The target is CheW from Gluconobacter, an adaptor protein of bacterial chemotaxis. The site is a patch of strands and neighbouring loops where hydrophobic side chains lie among charged ones.

Target sequence: MSQILIFSSNNQEYSIDIRCVKEIRNWINSTPVPDSSEFLEGIINIRGSVIPLIDFSKKINASGMKHEKKAIIVVEGNNKIISFSVEDVLEILDFEQENLKDFSNLNLNENCSFFEGIINLENRNIFKIDESLFIKDCIHGD

Starting nanobody: QVQLVESGGGLVQAEGSLRLSCLVSGDISNAFAWGWYRQAPGKQREFVARITASGTLSYADSVRGRFTISKDNSKKTLYLQMGSLQPEDTAVYYCRLLLFEMYWGQGTQVTVSS

A model of the two together, with the target as the first chain:
């Protein structure tokens, strides 16, 4: 039994393993980085560490009207720390692997490379993020 | 030290109304989500309604159009206005708060007679 943090962006629900989450905080302005990727909002300072702030909606290449971002999720993996802004944080739930529908049988496009599957729970479809792939993909653009 | 205390339950006739309250104590300045859940006898606890920091409202299909979630930040109180109540709404109702982790209240009984 593991726990997932559920958050939302662009009227869709996403989740990530809570063990990689270092912090959840209210949204704050970042310092812009010149000539950076379109999904990088900027950099922020967390307890003396300077880390990137990724716009989650842009990272997943979402289209349509975007809602105001309310939260920043700070994650760590493979000795890297990043953060990403989301529209809302919803809940923490226990997760059973048997509820995950694997993407392995699908020809995934480039924007789905860090999703490991969909959790169908309580009549909700929740995309599950592979945290290692997500962090790697967010950093890989240097 | 966050504590949640539900109130406002009781016995009500079908088609009646109740307003549940959840008084929150402690520092909640960074709360991200506020919700109501319920558990009927012999059933698993189920989601009823949620309001998030952005103000987004979510309802279970079974209560949409009949229940309204709201909050009063100055009173640190979450509300559930329940209308058009049916016997199937009989349950213990719990409030829930997401800060960095989830907090639960002790629950309040709602009984709807036919």
């Amino acid at each position: 039994m593991s726990q997932i943090l559920i958050f939302s962006s662009n009227n869709q629900e996403y989740s990530i393993d809570i063990r990689c989450v270092k912090e959840i905080r209210n949204w704050i302005n970042s310092t812009p980085v010149p000539d950076s990727s379109e999904f990088l909002e900027g950099i922020i300072n967390i307890r003396g560490s300077v880390i990137p702030l990724i716009d989650f909606s842009k990272k997943i290449n979402a289209s349509g009207m975007k809602h105001e971002k309310k939260a920043i999720i700070v994650v760590e993996g493979n000795n890297k720390i990043i953060s990403f802004s989301v529209e809302d944080v919803l809940e923490i739930l226990d997760f059973e692997q048997e509820n995950l529908k694997d993407f392995s049988n699908l020809n995934l496009n480039e924007n789905c490379s860090f999703f490991e599957g969909i959790i169908n729970l309580e009549n909700r479809n929740i995309f599950k993020i592979d945290e290692s792939l997500f962090i790697k993909d967010c950093i890989h653009g240097d | 030290q966050v504590q949640l205390v539900e109130s406002g339950g009781g016995l009500v006739q079908a088609e009646g109304s109740l307003r549940l309250s959840c008084l929150v104590s402690g520092d909640i300045s960074n709360a991200f989500a506020w919700g109501w859940y319920r558990q009927a006898p012999g059933k698993q606890r189920e989601f009823v309604a949620r309001i998030t920091a952005s103000g987004t409202l979510s309802y279970a299909d079974s209560v949409r159009g009949r229940f309204t979630i709201s909050k009063d930040n100055s009173k640190k109180t979450l509300y559930l206005q329940m209308g058009s109540l049916q016997p199937e709404d009989t349950a213990v109702y719990y409030c829930r708060l997401l800060l960095f982790e989830m907090y639960w209240g002790q629950g309040t009984q709602v009984t709807v007679s036919s």

Residues are numbered sequentially along each chain, not by an antibody scheme. At the start, the binder's CDR1 lies against target Ile24 to Asn26, CDR2 meets target Asp88, Leu90 and Glu91, and CDR3 reaches from target Glu23 across to Ile92. Every structure and outcome here is computed, not measured. Each trial is compared with the parent sequence, the best design up to that point.

Is it worth making N30S and F100I in the binder?

Prediction: Probably not; binding is expected to fall. In the parent, CDR1 Asn30 hydrogen-bonds to target Asn26, and CDR3 Phe100 rests on target Glu23 and Ile24. The smaller replacements may fall short of these partners, but the variant cannot be placed reliably.

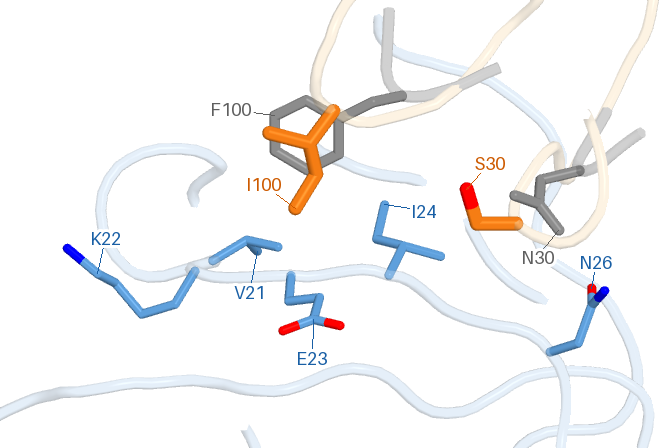
N30S and F100I near target Glu23, Ile24 and Asn26, with old side chains gray, new ones orange and target residues blue. Each close-up shows one of several predicted models, with close polar atoms joined by dashes; the text counts only contacts that most of the models share.

Are R50G and F100M bad news for binding?

Prediction: Yes, modelled binding weakens. CDR2 Arg50 lies against target Leu90 and forms a salt bridge with Glu91, which glycine cannot do, while methionine lacks the flat ring of binder Phe100. Either loss could matter, and no dependable pose emerges.

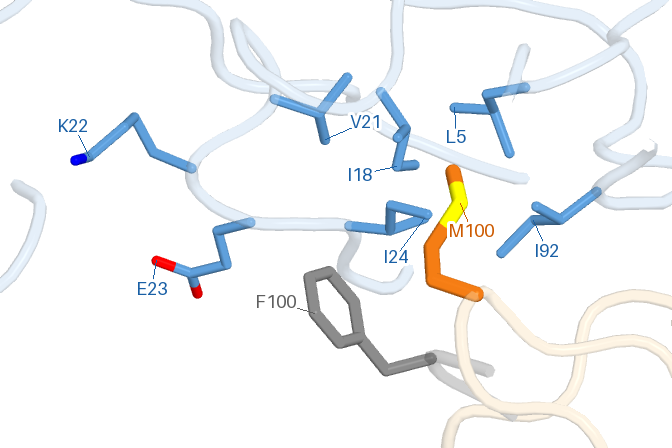
F100M laid onto the parent's pose, near target Val21 to Ile24.

Is the S29E, M102D variant a stronger or weaker binder than the parent sequence?

Prediction: Much stronger, and it becomes the parent. CDR1 Ser29 only grazes target Asn26, and Glu29 finds no steady partner. CDR3 Met102 packs against target Ile92, which Asp102 hardly reaches. Binder Ala53 gains contact with target Lys70, but the contacts do not explain so large a gain.

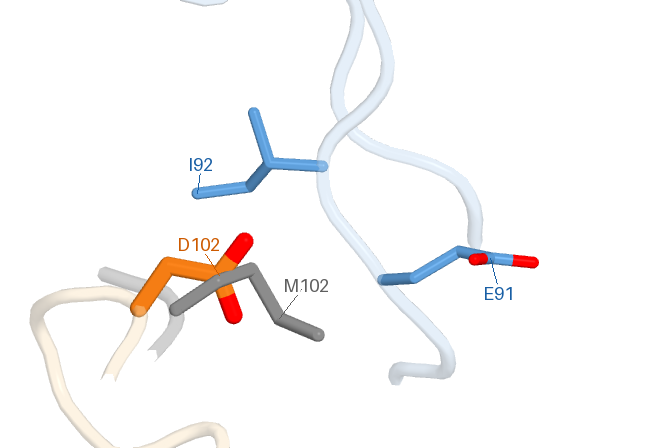
M102D beside target Glu91 and Ile92.

Which better describes the S54N, L98D variant, a stronger binder or a weaker one?

Prediction: A far weaker one, with no reliable pose. CDR2 Ser54 hydrogen-bonds to target Asp88 through both backbone and side chain, and CDR3 Leu98 sits on target Val89. Asparagine may upset those bonds, and aspartate would bring a charge to a hydrophobic contact.

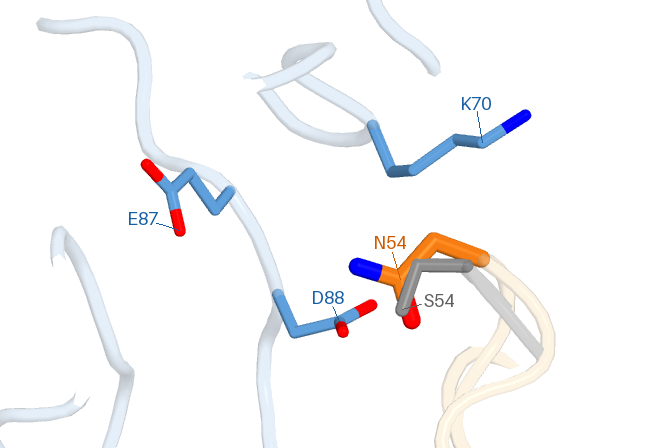
S54N laid onto the parent's pose, near target Lys70, Glu87 and Asp88.

Should the S54G, L98W variant bind worse than the parent sequence?

Prediction: Yes, far worse. Glycine removes the hydroxyl that binder Ser54 offers target Asp88, and tryptophan may be too bulky for the leucine's place on target Val89. The variant's own contacts are uncertain.

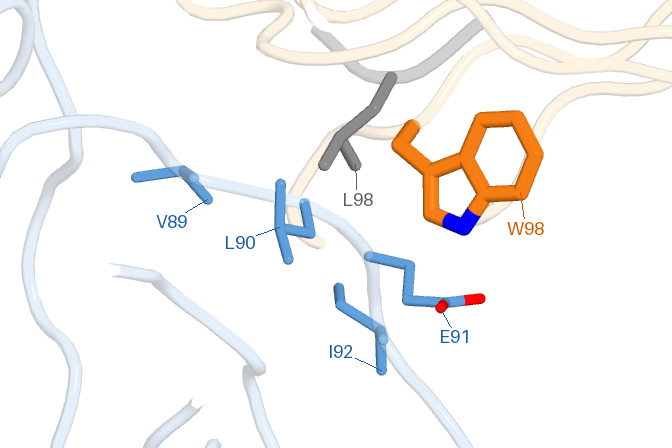
L98W beside target Val89 to Ile92.

Would F32I with S54D be worthwhile?

Prediction: Probably not; computed binding drops sharply, and no pose is convincing. CDR1 Phe32 spreads over target Ile24, Arg25, Asn26, Ala71 and Val89, a surface isoleucine may not cover. Binder Asp54 would face target Asp88, where like charges could repel.

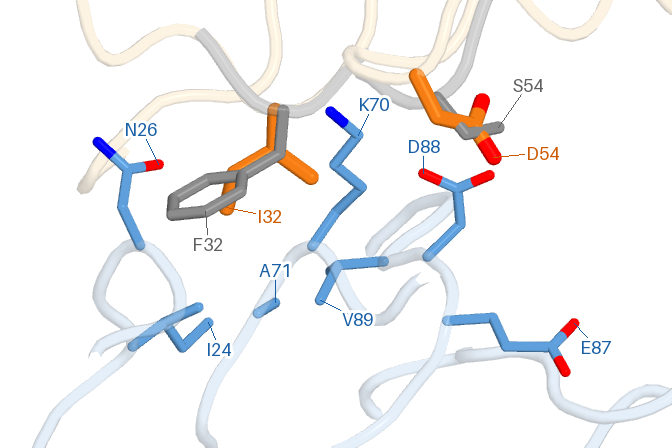
F32I and S54D laid onto the parent's pose, near target Ile24, Asn26, Asp88 and Val89.

Do F32Q and T52S spell trouble for binding?

Prediction: No, modelled binding improves, and both substitutions are carried forward. Binder Gln32 keeps the ring's contacts with target Ile24 and Val89 and adds a hydrogen bond to Asn26. CDR2 Ser52 holds target Asp88 as threonine does. Binder Glu29 and Asn30 also gain hydrogen bonds with target Asn26, and Asn30 meets target Arg25, though binder Ala53 leaves target Lys70. A closer polar fit of CDR1 is plausible, but neither substitution is tested alone.

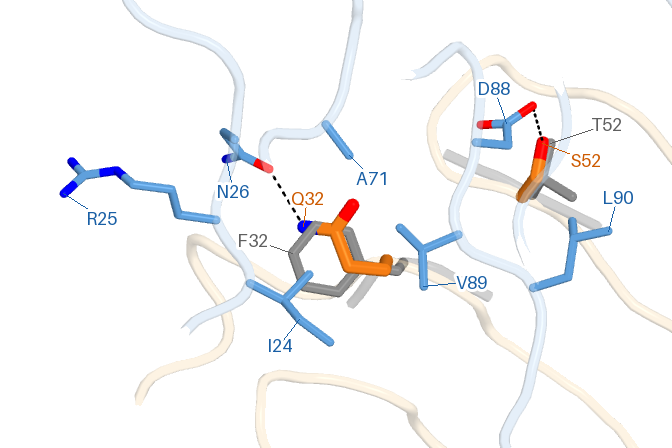
F32Q and T52S with target Ile24, Asn26, Asp88 and Val89.

Do A53G and R96T make a stronger or a weaker binder?

Prediction: Much weaker, without a settled pose. Binder Ala53 only brushes target Asp88, whereas CDR3 Arg96 hydrogen-bonds to the backbone of target Ile92. Threonine is probably too short for that bond, and glycine may loosen CDR2.

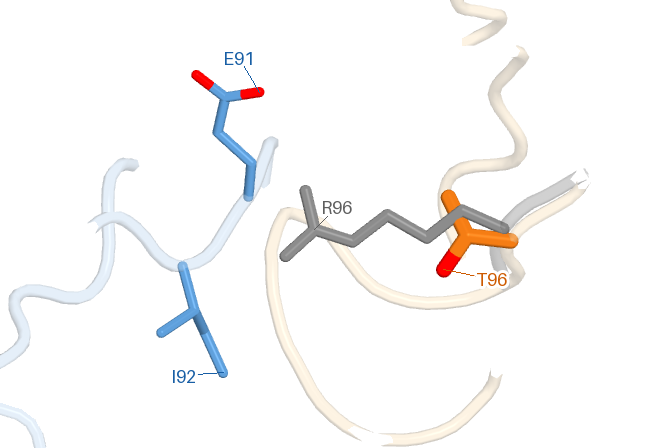
R96T laid onto the parent's pose, near target Glu91 and Ile92.

Which description fits the A53R, S58T variant, stronger or weaker?

Prediction: Stronger, and it becomes the parent. Where alanine hardly reaches the target, binder Arg53 forms a salt bridge with target Asp88, lies along Lys69 and Lys70, and hydrogen-bonds to the backbones of Lys69 and Glu87. Binder position 58 has no steady contact before or after. Arginine's reach and charge offer a likely explanation, though the pair is not separated.

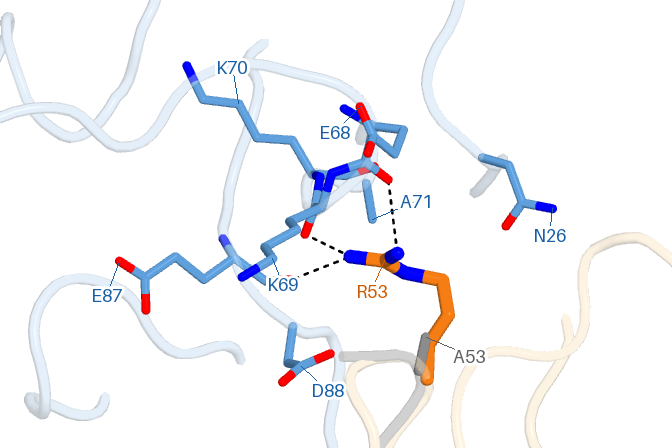
A53R among target Lys69, Lys70, Glu87 and Asp88.

Should we expect worse binding from A33S with R53Y?

Prediction: Yes, worse than the parent sequence. CDR1 Ser33 keeps alanine's contact with target Leu90 and adds a hydrogen bond to its backbone. Binder Tyr53 leans on target Asn26 and Lys69 but gives up arginine's salt bridge and hydrogen bonds, which may outweigh that addition.

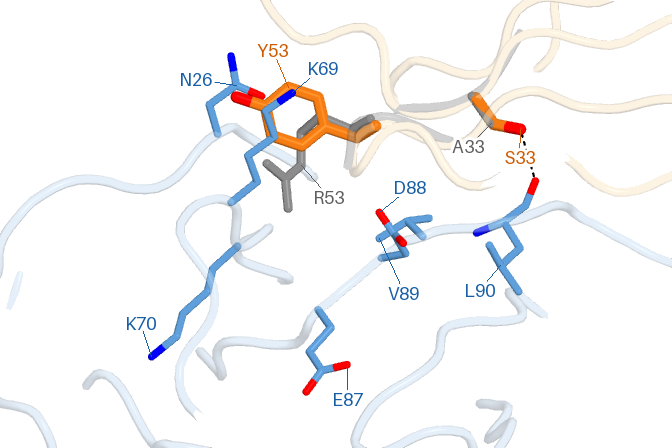
R53Y and A33S with target Asn26, Lys69, Asp88 and Leu90.

Is there anything to gain from R53A and F100A?

Prediction: Probably not; binding is expected to fall. Binder Ala53 merely skims target Asp88. Binder Phe100 covers target Val21 to Ile24 in this parent, while Ala100 scarcely reaches Ile24. A new salt bridge from binder Arg96 to target Glu91 apparently cannot compensate.

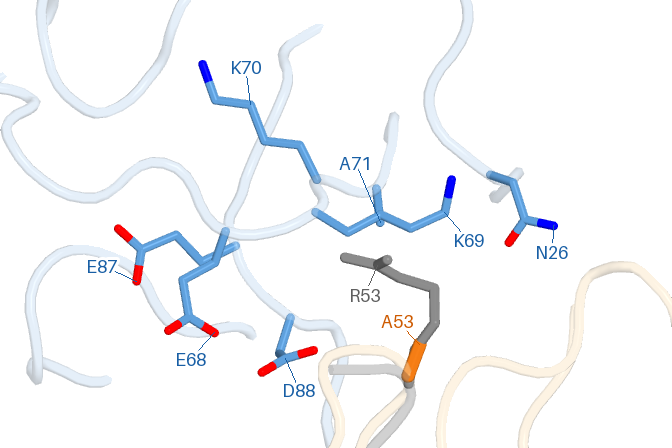
R53A near target Lys69, Lys70, Glu87 and Asp88.

Is the pair Q32M and S52N bad news for the binder?

Prediction: Yes, computed binding falls steeply. Binder Met32 packs against target Ile24, Arg25 and Val89 but lacks glutamine's hydrogen bond to Asn26. Binder Asn52 bonds to the backbone of target Val89 instead of to Asp88. Binder Ala33 and Arg50 stop packing against target Leu90, and binder Arg53 trades target Lys70 for Asn26 and Ala71, suggesting that the loops sit less well.

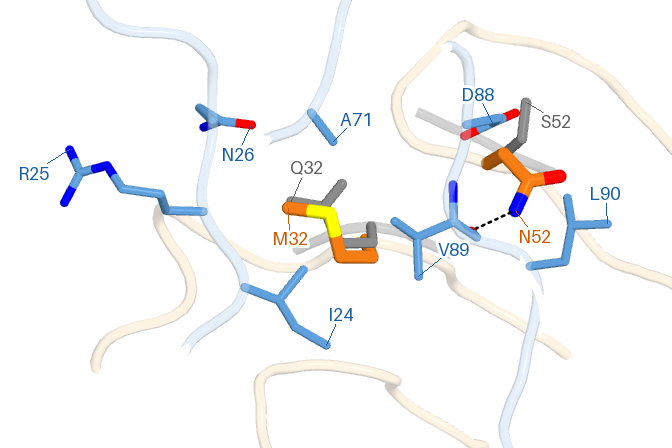
Q32M and S52N with target Ile24, Asn26, Asp88 and Val89.

Is the S52E, F100L variant stronger or weaker than the parent sequence?

Prediction: Far weaker. The binder adopts a different pose, in which neither new residue holds a steady contact. Glutamate may be repelled by target Asp88, serine's hydrogen-bond partner, and leucine may cover target Val21 to Ile24 less well than the ring.

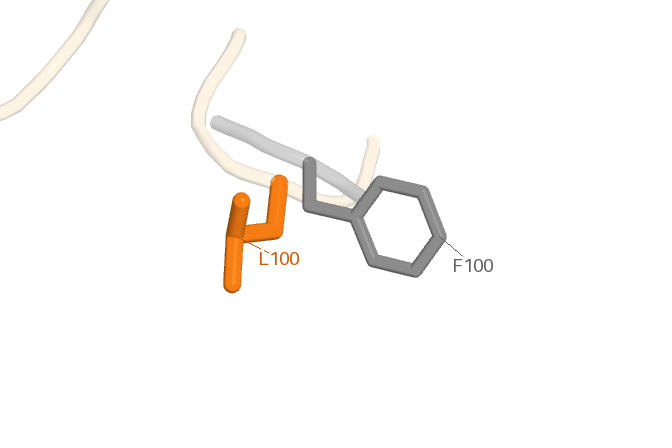
F100L with the parent laid onto the variant's pose, and no target residue near enough to draw.

Which better describes a binder carrying R53G and F100W, stronger or weaker?

Prediction: Much weaker. Binder Gly53 loses arginine's network around target Asp88. Binder Trp100 still lies on target Lys22 to Ile24 but misses Val21. The larger ring, and a new contact between binder Ser54 and target Lys70, seem unable to make up the difference.

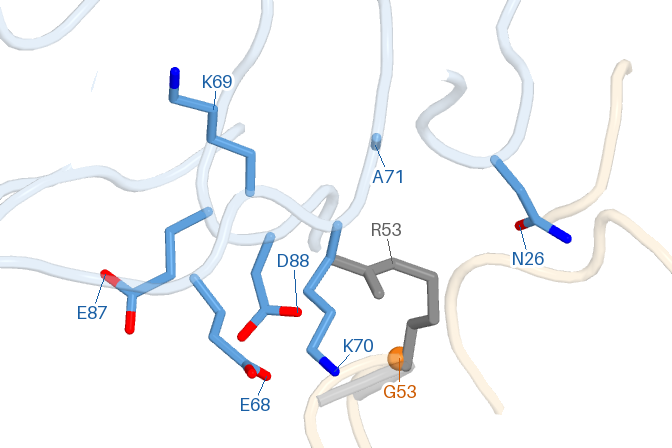
R53G near target Lys69, Lys70, Glu87 and Asp88.

In deciding what to keep, should we expect N30G with S54R to bind worse?

Prediction: Yes, far worse, and its placement is uncertain. Binder Asn30 touches target Arg25 and hydrogen-bonds to both backbone and side chain of Asn26; glycine has no side chain to do this. Although arginine complements the charge of target Asp88, it may not fit the space of binder Ser54.

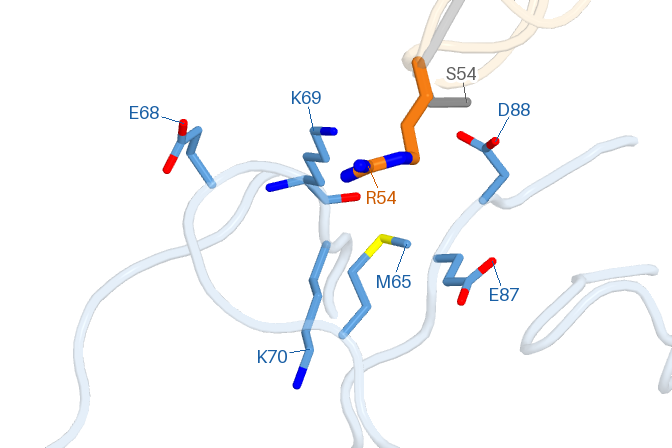
S54R laid onto the parent's pose, near target Lys70, Glu87 and Asp88.

Are R53E and F100Q worth making?

Prediction: Probably not; modelled binding declines. Binder Glu53 only grazes target Lys69 and Asp88, its charge ruling out the former salt bridge. Binder Gln100 touches target Glu23 and bonds to the backbone of Ile24, but covers less than phenylalanine. That bond, and a new one from binder Thr56 to target Asp88, may soften the loss.

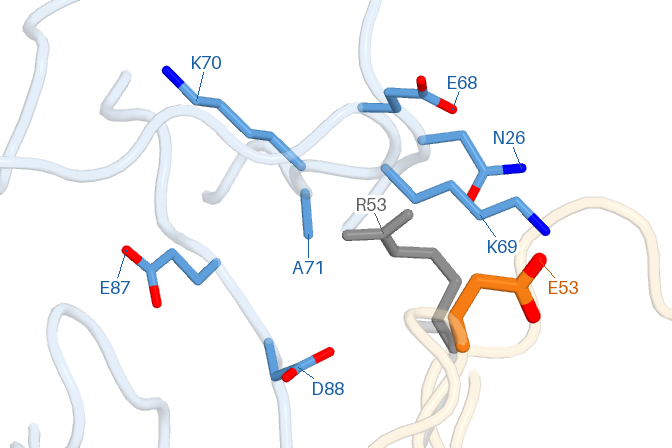
R53E near target Lys69, Glu87 and Asp88.

Would S54D with F100Y be bad news?

Prediction: Yes, a large loss is expected, with no trustworthy pose. Binder Asp54 again would set an acid against target Asp88, and the hydroxyl of binder Tyr100 may not be accommodated where phenylalanine meets target Val21 to Ile24.

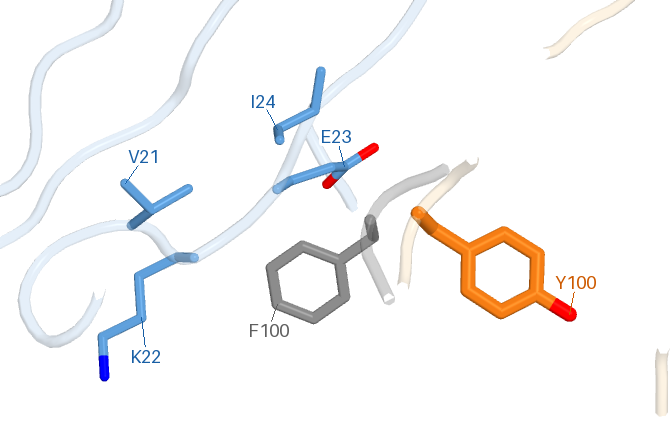
F100Y laid onto the parent's pose, near target Val21 to Ile24.

Is the R53Y, F100Y variant a stronger or weaker binder than the parent sequence?

Prediction: Far weaker. Binder Tyr53 rests on target Asn26 and Lys69 and bonds through its own backbone to target Asp88, but arginine's salt bridge is gone. Binder Tyr100 makes no lasting contact. These losses seem to outweigh a new salt bridge between binder Arg96 and target Glu91.

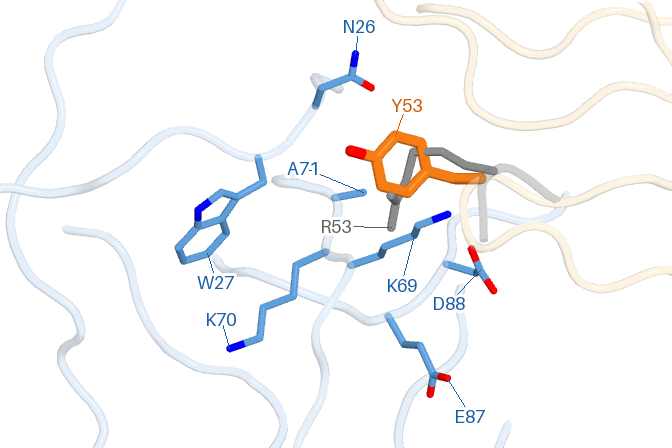
R53Y near target Asn26, Lys69 and Asp88.

The best design overall carries S29E, F32Q, T52S, A53R, S58T and M102D. It is predicted to bind far better than the start, with a confidently modelled interface.

Final sequence: QVQLVESGGGLVQAEGSLRLSCLVSGDIENAQAWGWYRQAPGKQREFVARISRSGTLTYADSVRGRFTISKDNSKKTLYLQMGSLQPEDTAVYYCRLLLFEDYWGQGTQVTVSS

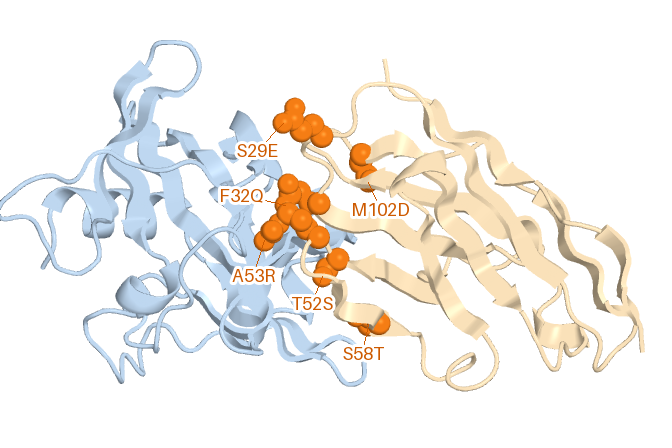
The final complex, with the target pale blue, the binder pale orange and side chains that differ from the start as orange spheres.

What does this target want from a binder? The predictions favor a CDR2 built around target Asp88, with small hydroxyl side chains at binder positions 52 and 54 and a long, positive arginine at 53. In CDR1, they favor the amides Asn30 and Gln32 facing target Asn26. In CDR3, they favor phenylalanine at 100 over target Val21 to Ile24, leucine at 98 against target Val89 and Ile92, and arginine at 96 reaching the Ile92 backbone. Binder Ala33, Tyr37 and Arg50 complete the interface at target Leu90 and Glu91.

The predictions disfavor acids at binder positions 52 to 54, glycine in place of contacting side chains, and charge or extra bulk at 98. Every variant replacing binder Arg53, Ser54 or Phe100 is predicted to bind worse, although the substitutions all come in pairs, so each single-position preference remains an inference.